A tryptophan in a loop of human grifin is the most distinctive residue of the site considered here. It shares that site with a phenylalanine, an isoleucine and many charged side chains on the protein's strands. A nanobody directed at this surface was altered in steps, each made on the best design so far, called the parent. All structures and binding outcomes described here were predicted by computer, and none was measured.

Grifin sequence: MAVQSKAFCAGGLAPGWKLLVQGHADSGEDRFETNFLLETGDIAFHIKPRFSSATVVGNAFQYGRWGPEQVSSIFPLAPGEPFEIEVSWDAEHFHVYAPEHKVLQFPCRQRPLGATTRVRVLSDHCLAQVELAKRGLSWGDRGY

Starting nanobody: QVQLVESGGALVQPGGSLRLSCAASGFTFSSYDMRWYRQAPGKEREWVAYISDSGSSTSYEDSVKGRFTISRDDARNTVYLQMNSLKPEDTAVYYCATVGWYDTGGFDYWGQGTQVTVSS

The predicted pose of the binder on its target:
């Protein structure tokens, strides 16, 4: 069974915050994904590294269905290495960064962001940690 | 090992009621959202209902709103689907599902299904 790490955002996602996800993949077969959930069970934003193709996938899940994928070839992850992914958001987009890399910018397919109240990380191993943090100067030089 | 076992499917007349059960084992049931799906002959599997891990939030596909109710009993590791005012178009194999991986449709773990037949 996949291991879950969870964060709850009472009142929903607010601009000026970010999610830090720290994980570890032992091999290229290990799976890791992050889902931003609404109370309805819809997924406002799904993001996953796809090690088999060295891509990062973004999508959304509405009314029991996945929408079209958005795929980035910027893949700053390696099996056997710890990784850190930062997700931030504004009224229009989710933004995904890894250290020294802008990975993906995903248009919000549903509004308002306040309806998104949970974040869930799934991984093959019990090594994923999630932290909700306020964006600051030490983080802000990434341009958002 | 994760198991989901659906039961309670039957042949019923239009307007009748059924309660489906899904017994879960092999994982910490109270930590997982649960969903019901159904698949009619010749059609793709479609989402029916959702319940959050805490049970505090539910949602339904439009055609079943007001007729179907999803619930969970964490002490019994069981999710239920109460189906009222059944119609012939509700005829399908019903599956429960839990959180899985995106590349497998978002769910790795499915039950075997239970057949519901609503005869006209």
């Amino acid at each position: 069974m996949a291991v879950q790490s969870k964060a709850f955002c009472a009142g929903g996602l607010a601009p000026g915050w970010k999610l830090l996800v720290q994980g570890h993949a032992d091999s290229g077969e290990d799976r890791f994904e992050t889902n931003f959930l609404l109370e309805t069970g819809d997924i406002a934003f799904h993001i996953k590294p796809r090690f088999s193709s060295a891509t990062v996938v973004g999508n959304a899940f509405q009314y029991g269905r996945w929408g079209p994928e958005q795929v980035s070839s910027i893949f700053p992850l390696a099996p056997g290495e710890p990784f850190e992914i930062e997700v931030s958001w504004d009224a229009e987009h989710f933004h995904v960064y890894a250290p020294e890399h802008k990975v993906l910018q995903f248009p919000c397919r549903q509004r308002p962001l306040g309806a998104t109240t949970r974040v869930r990380v799934l991984s093959d191993h019990c090594l994923a940690q999630v932290e909700l943090a306020k964006r600051g100067l030490s983080w802000g030089d990434r341009g958002y | 090992q994760v198991q989901l076992v659906e039961s309670g499917g039957a042949l019923v007349q239009p307007g009748g009621s059924l309660r489906l059960s899904c017994a879960a084992s092999g994982f910490t049931f109270s930590s997982y959202d649960m969903r019901w799906y159904r698949q009619a002959p010749g059609k793709e599997r479609e989402w029916v209902a959702y319940i959050s891990d805490s049970g505090s939030s539910t949602s339904y596909e439009d055609s079943v709103k007001g007729r179907f109710t999803i619930s969970r009993d964490d002490a019994r590791n069981t999710v239920y689907l109460q189906m009222n005012s059944l119609k012939p178009e509700d005829t399908a194999v019903y599956y429960c599902a839990t959180v899985g991986w995106y590349d497998t449709g978002g769910f790795d773990y499915w039950g075997q299904g239970t057949q519901v037949t609503v005869s006209s």

Residues are numbered sequentially along each chain, not by an antibody scheme. In the starting model, the nanobody's CDR3 laid W101 against grifin's R31, E33, L122 and their neighbours, while Y102 reached the loop tryptophan, W66. Binder residues D33 and D53 formed salt bridges with a basic patch made of the target's K6, R118 and R120.

The first step, V99F in CDR3, improved predicted binding. The valine had rested against grifin's L122, whereas the phenylalanine met I43, F61 and W66. A larger nonpolar side chain could probably reach this hydrophobic cluster and shield it from water where a short one could not. This design became the parent.

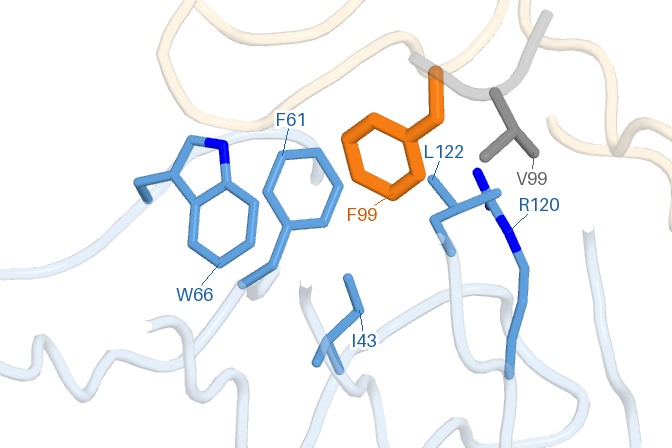
V99F with grifin's I43, F61, W66, R120 and L122; the old side chain is gray, the new one orange and the target's residues blue. These views use one predicted model apiece and draw its polar contacts as dashes; some don't hold up in repeat predictions, and the text doesn't count them.

Y50T/W101Q, spanning CDR2 and CDR3, underperformed the parent in silico by a wide margin. The tyrosine had lain against the target's T40 and G41 and hydrogen-bonded to R118, and the tryptophan had covered A2, R31 to E33 and L122 to D124. The variant could not be placed reliably, so its contacts were unknown. Loss of broad aromatic surfaces was a likely cause, though neither substitution could be blamed individually. Both were discarded.

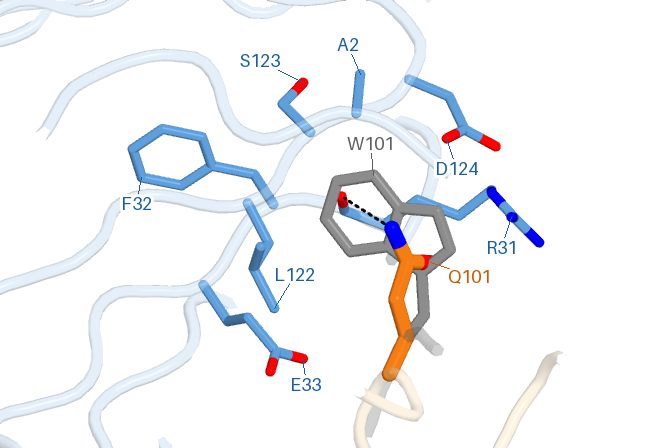
W101Q with grifin's A2, R31, F32, E33, L122, S123 and D124.

With F99M/G100P in CDR3, predicted binding was essentially unchanged. The methionine lay away from the hydrophobic cluster, against grifin's M1, A2 and L122, and the proline only grazed E33 and L122, as the glycine had. New contacts at the target's N-terminus may have offset lost ones, including framework packing on its Y63 and G64. The parent was retained.

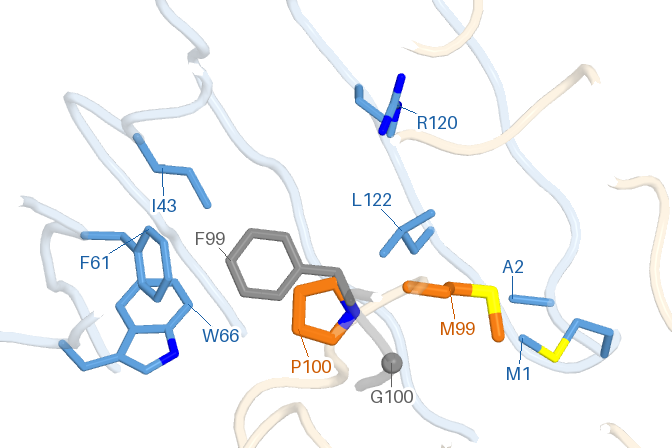
F99M/G100P with grifin's M1, A2, I43, F61, W66 and L122.

Another CDR3 pair, F99M/F107M, outperformed the parent in silico. This time M99 stayed on the target's I43, F61 and W66, and M107 reached F61, where F107 had made no lasting contact. The binder's Y102 also gained packing against grifin's N59. Flexible methionines may have fitted the cluster more closely, although the step did not separate their contributions. Both were carried forward.

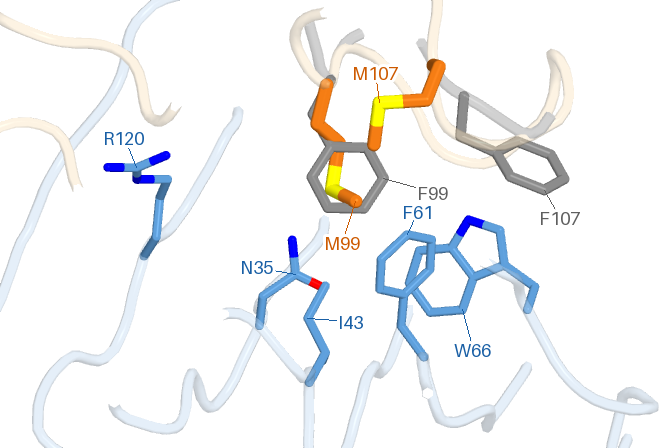
F99M/F107M with grifin's N35, I43, F61, W66 and R120.

D53E/M107F was expected neither to help nor to hurt. In CDR2, the glutamate preserved the aspartate's salt bridges to grifin's K6, R118 and R120 and added packing against K6, which suggested that the basic patch accepted an acid of either length. The restored phenylalanine touched the target's F61, as the methionine had. Neither substitution was adopted.

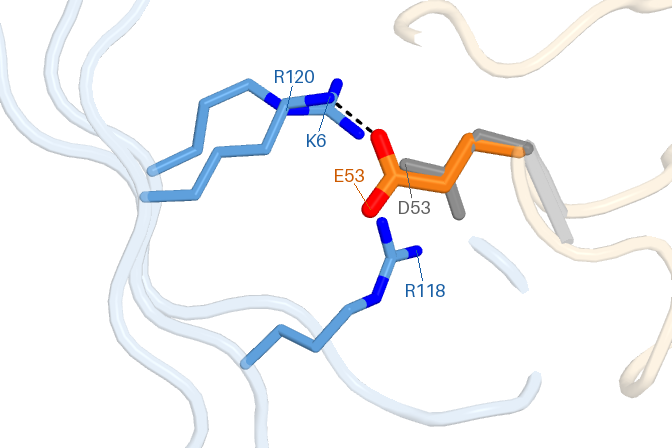
D53E with grifin's K6, R118 and R120.

M107L, made alone, left predicted binding about where it was. The leucine gave up contact with grifin's F61 and merely brushed G64. Meanwhile the target's W66 gained a hydrogen bond with the backbone of binder G105 and lost its packing with M99. Contact between position 107 and F61 thus appeared dispensable, and the parent stood.

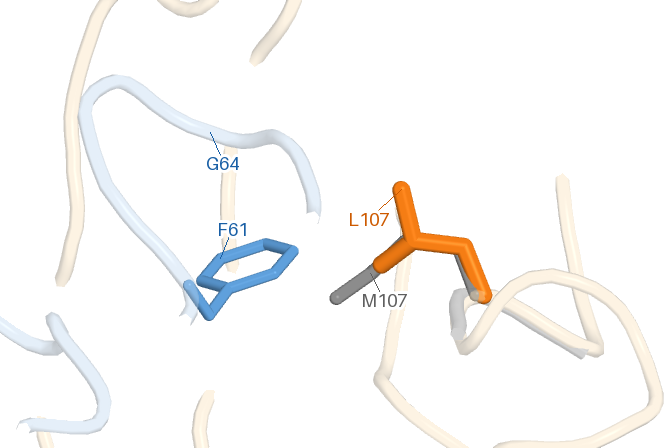
M107L with grifin's F61 and G64.

S57H/M107F performed on a par with the parent in silico. The CDR2 histidine kept the serine's packing against grifin's E39 and added a hydrogen bond to it, while F107 lay on F61. Elsewhere, the binder's D53 lost its salt bridge to R118. A new hydrogen bond often yields little when it replaces bonds to water, which may have been the case here. The pair was set aside.

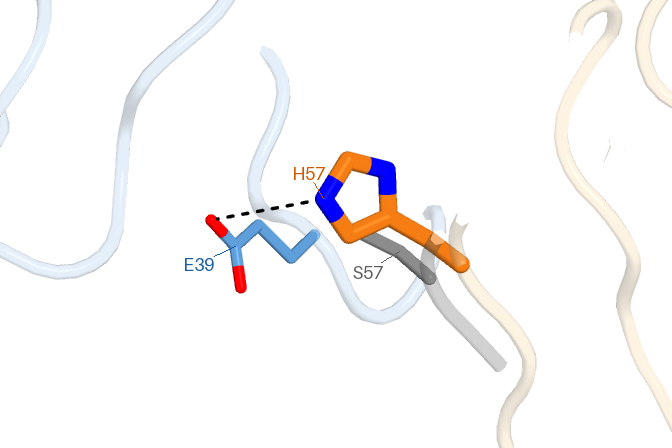
S57H with grifin's E39.

For G106S/M107F in CDR3, the prediction showed no appreciable change in binding. The glycine had only skimmed grifin's W66, the serine found no consistent partner, and F107 took over the contact with F61. Small gains and losses elsewhere seemed to cancel, and the parent remained in place.

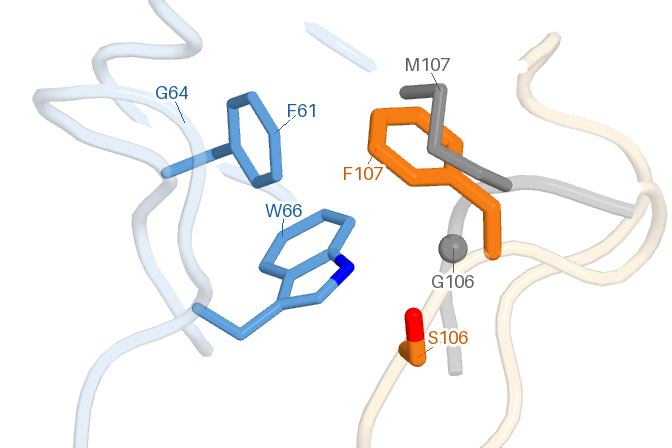
G106S/M107F with grifin's F61, G64 and W66.

A broader step across CDR2 and CDR3, S54D/S56G/T98K/T104R/M107F, slightly improved predicted binding. Positions 54, 56 and 98 had no stable contact with grifin before or after. R104 came marginally within reach of the target's R50 and E69, and position 107 lost its hold on F61. The binder's R35 now packed against F61, and its D103 no longer sat near the like-charged E69. Relief of that repulsion may have helped, but the contacts did not assign the gain to any one substitution. The whole set passed into the new parent.

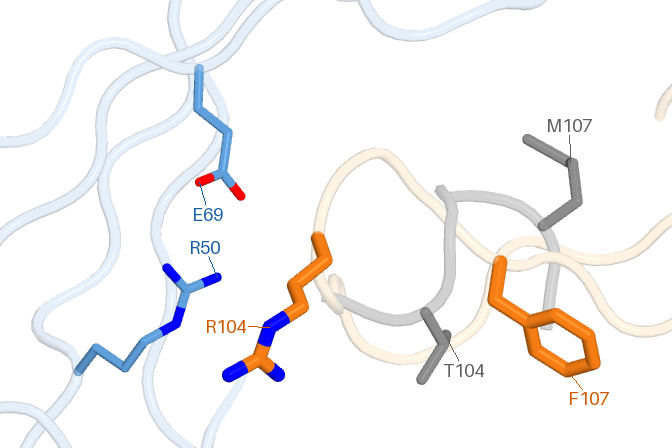
T104R/M107F with grifin's R50 and E69, the old binder laid onto the new pose.

S31D/Y32H/G55S roughly matched this parent in silico. In CDR1, D31 retained the backbone hydrogen bonds to grifin's Q4 and K6 and added a salt bridge to K6, but H32 lost most of the tyrosine's packing on Q4. Position 55 in CDR2 stayed clear of the target. The extra charge pairing brought no evident net benefit, and the substitutions were not kept.

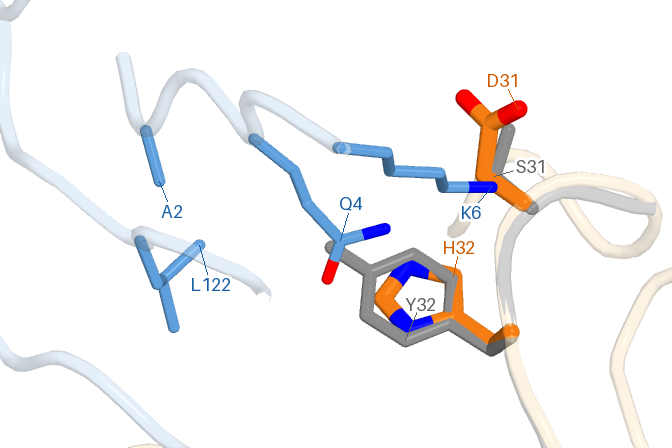
S31D/Y32H with grifin's A2, Q4, K6 and L122.

After Y32H/G55S/K98R, predicted binding was much the same. The histidine lost contact with grifin's Q4, and neither S55 nor R98 engaged the target, just as their predecessors had not. The packing of binder Y32 therefore seemed a minor part of the interface. The parent went forward unaltered.

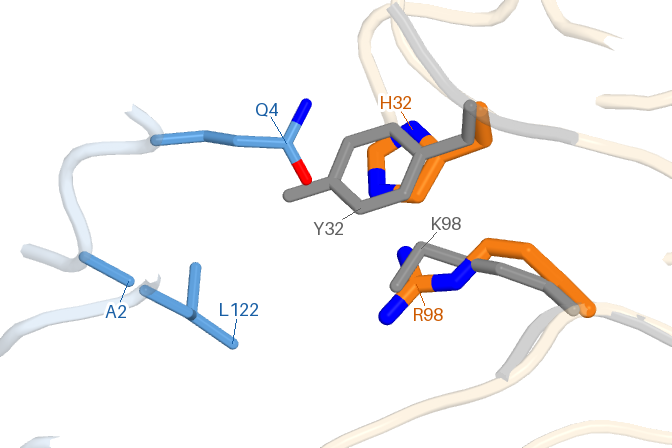
Y32H/K98R with grifin's A2, Q4 and L122.

The CDR3 pair Y102S/G106W was expected to hurt binding severely. Y102 had nestled among grifin's H46, K48, N59, W66 and E69, hydrogen-bonding to N59 and E69 and, through its backbone, to E33. The serine made only a backbone hydrogen bond to K48. W106, replacing a glycine at the fringe of W66, occupied much of the vacated site and even bonded to E69, but the nanobody shifted on the target. An aromatic ring supplied from elsewhere in the loop apparently could not reproduce the tyrosine's fit, and the variant was dropped.

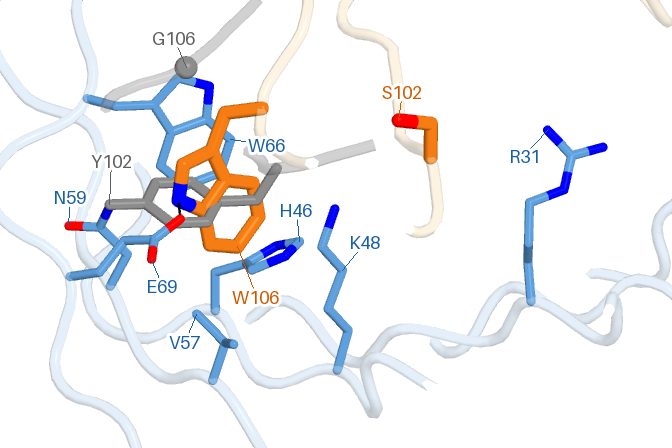
Y102S/G106W with grifin's H46, K48, V57, N59, W66 and E69, the old binder laid onto the new pose.

Y32H/G55S/M99L made little difference to predicted binding. H32 again lost touch with grifin's Q4, and position 55 remained without a partner. Where M99 had spanned the target's I43, F61 and W66, the leucine met only F61. A sizeable nonpolar side chain seemed to serve here even without covering the whole cluster. None of these substitutions was taken up.

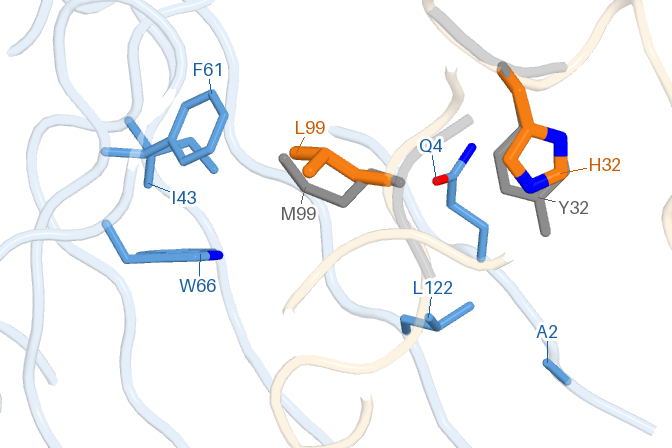
Y32H/M99L with grifin's A2, Q4, I43, F61, W66 and L122.

Y32T/Y102D reduced predicted binding. The threonine lost the CDR1 contact with grifin's Q4, and the aspartate exchanged the whole network of Y102 for a backbone hydrogen bond to the target's K48. Since loss of the Q4 contact had been tolerated earlier, position 102 was the likelier cause, though it was not changed alone. Aspartate lacks a ring to pack against the target's W66, and its charge would be a poor match for E69. The parent was kept.

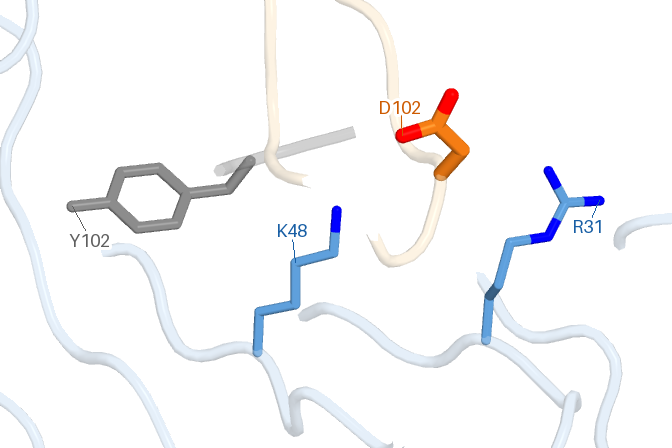
Y102D with grifin's R31 and K48, the old binder laid onto the new pose.

The best design overall was this last parent, which differed from the starting nanobody by S54D/S56G/T98K/V99M/T104R, position 107 having returned to phenylalanine. It far outperformed the start in silico, and its interface was modelled with confidence.

Final nanobody: QVQLVESGGALVQPGGSLRLSCAASGFTFSSYDMRWYRQAPGKEREWVAYISDDGGSTSYEDSVKGRFTISRDDARNTVYLQMNSLKPEDTAVYYCAKMGWYDRGGFDYWGQGTQVTVSS

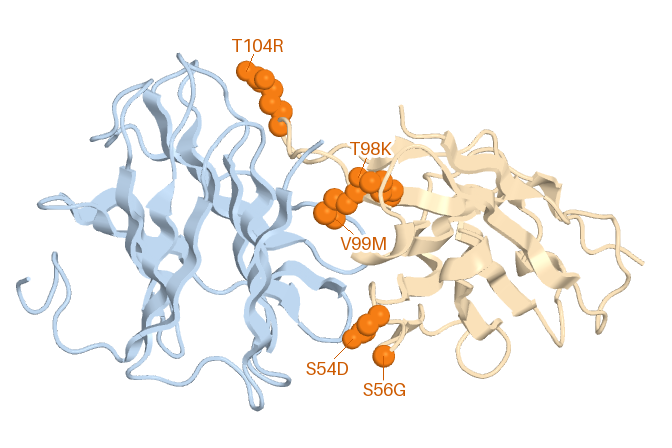
The whole final complex, with grifin in pale blue, the nanobody in pale orange and the side chains that differ from the start as orange spheres.

Against this face of grifin, the predictions favored an interface carried by CDR3. They preferred tyrosine at binder position 102, where it packed among the target's H46, K48 and W66 and hydrogen-bonded to N59 and E69, next to a broad tryptophan at 101 covering R31, E33 and L122 to D124. Position 99 was best served by a nonpolar side chain larger than valine, able to reach toward grifin's I43, F61 and W66. Around this core, the best design kept the acids D33 and D53 opposite the basic patch, Y50 against the target's T40 and G41, and the framework aromatics Y37 and W47 on the loop bearing Y63 and G64.

The changes to avoid, by these predictions, were those that traded Y102, or Y50 and W101 together, for smaller polar or acidic residues, and a tryptophan at 106 did not make up for the missing Y102. Binder positions 32, 55 and 107 tolerated variation, while extra polar contacts from positions 31 and 57 brought no predicted gain in the combinations tried.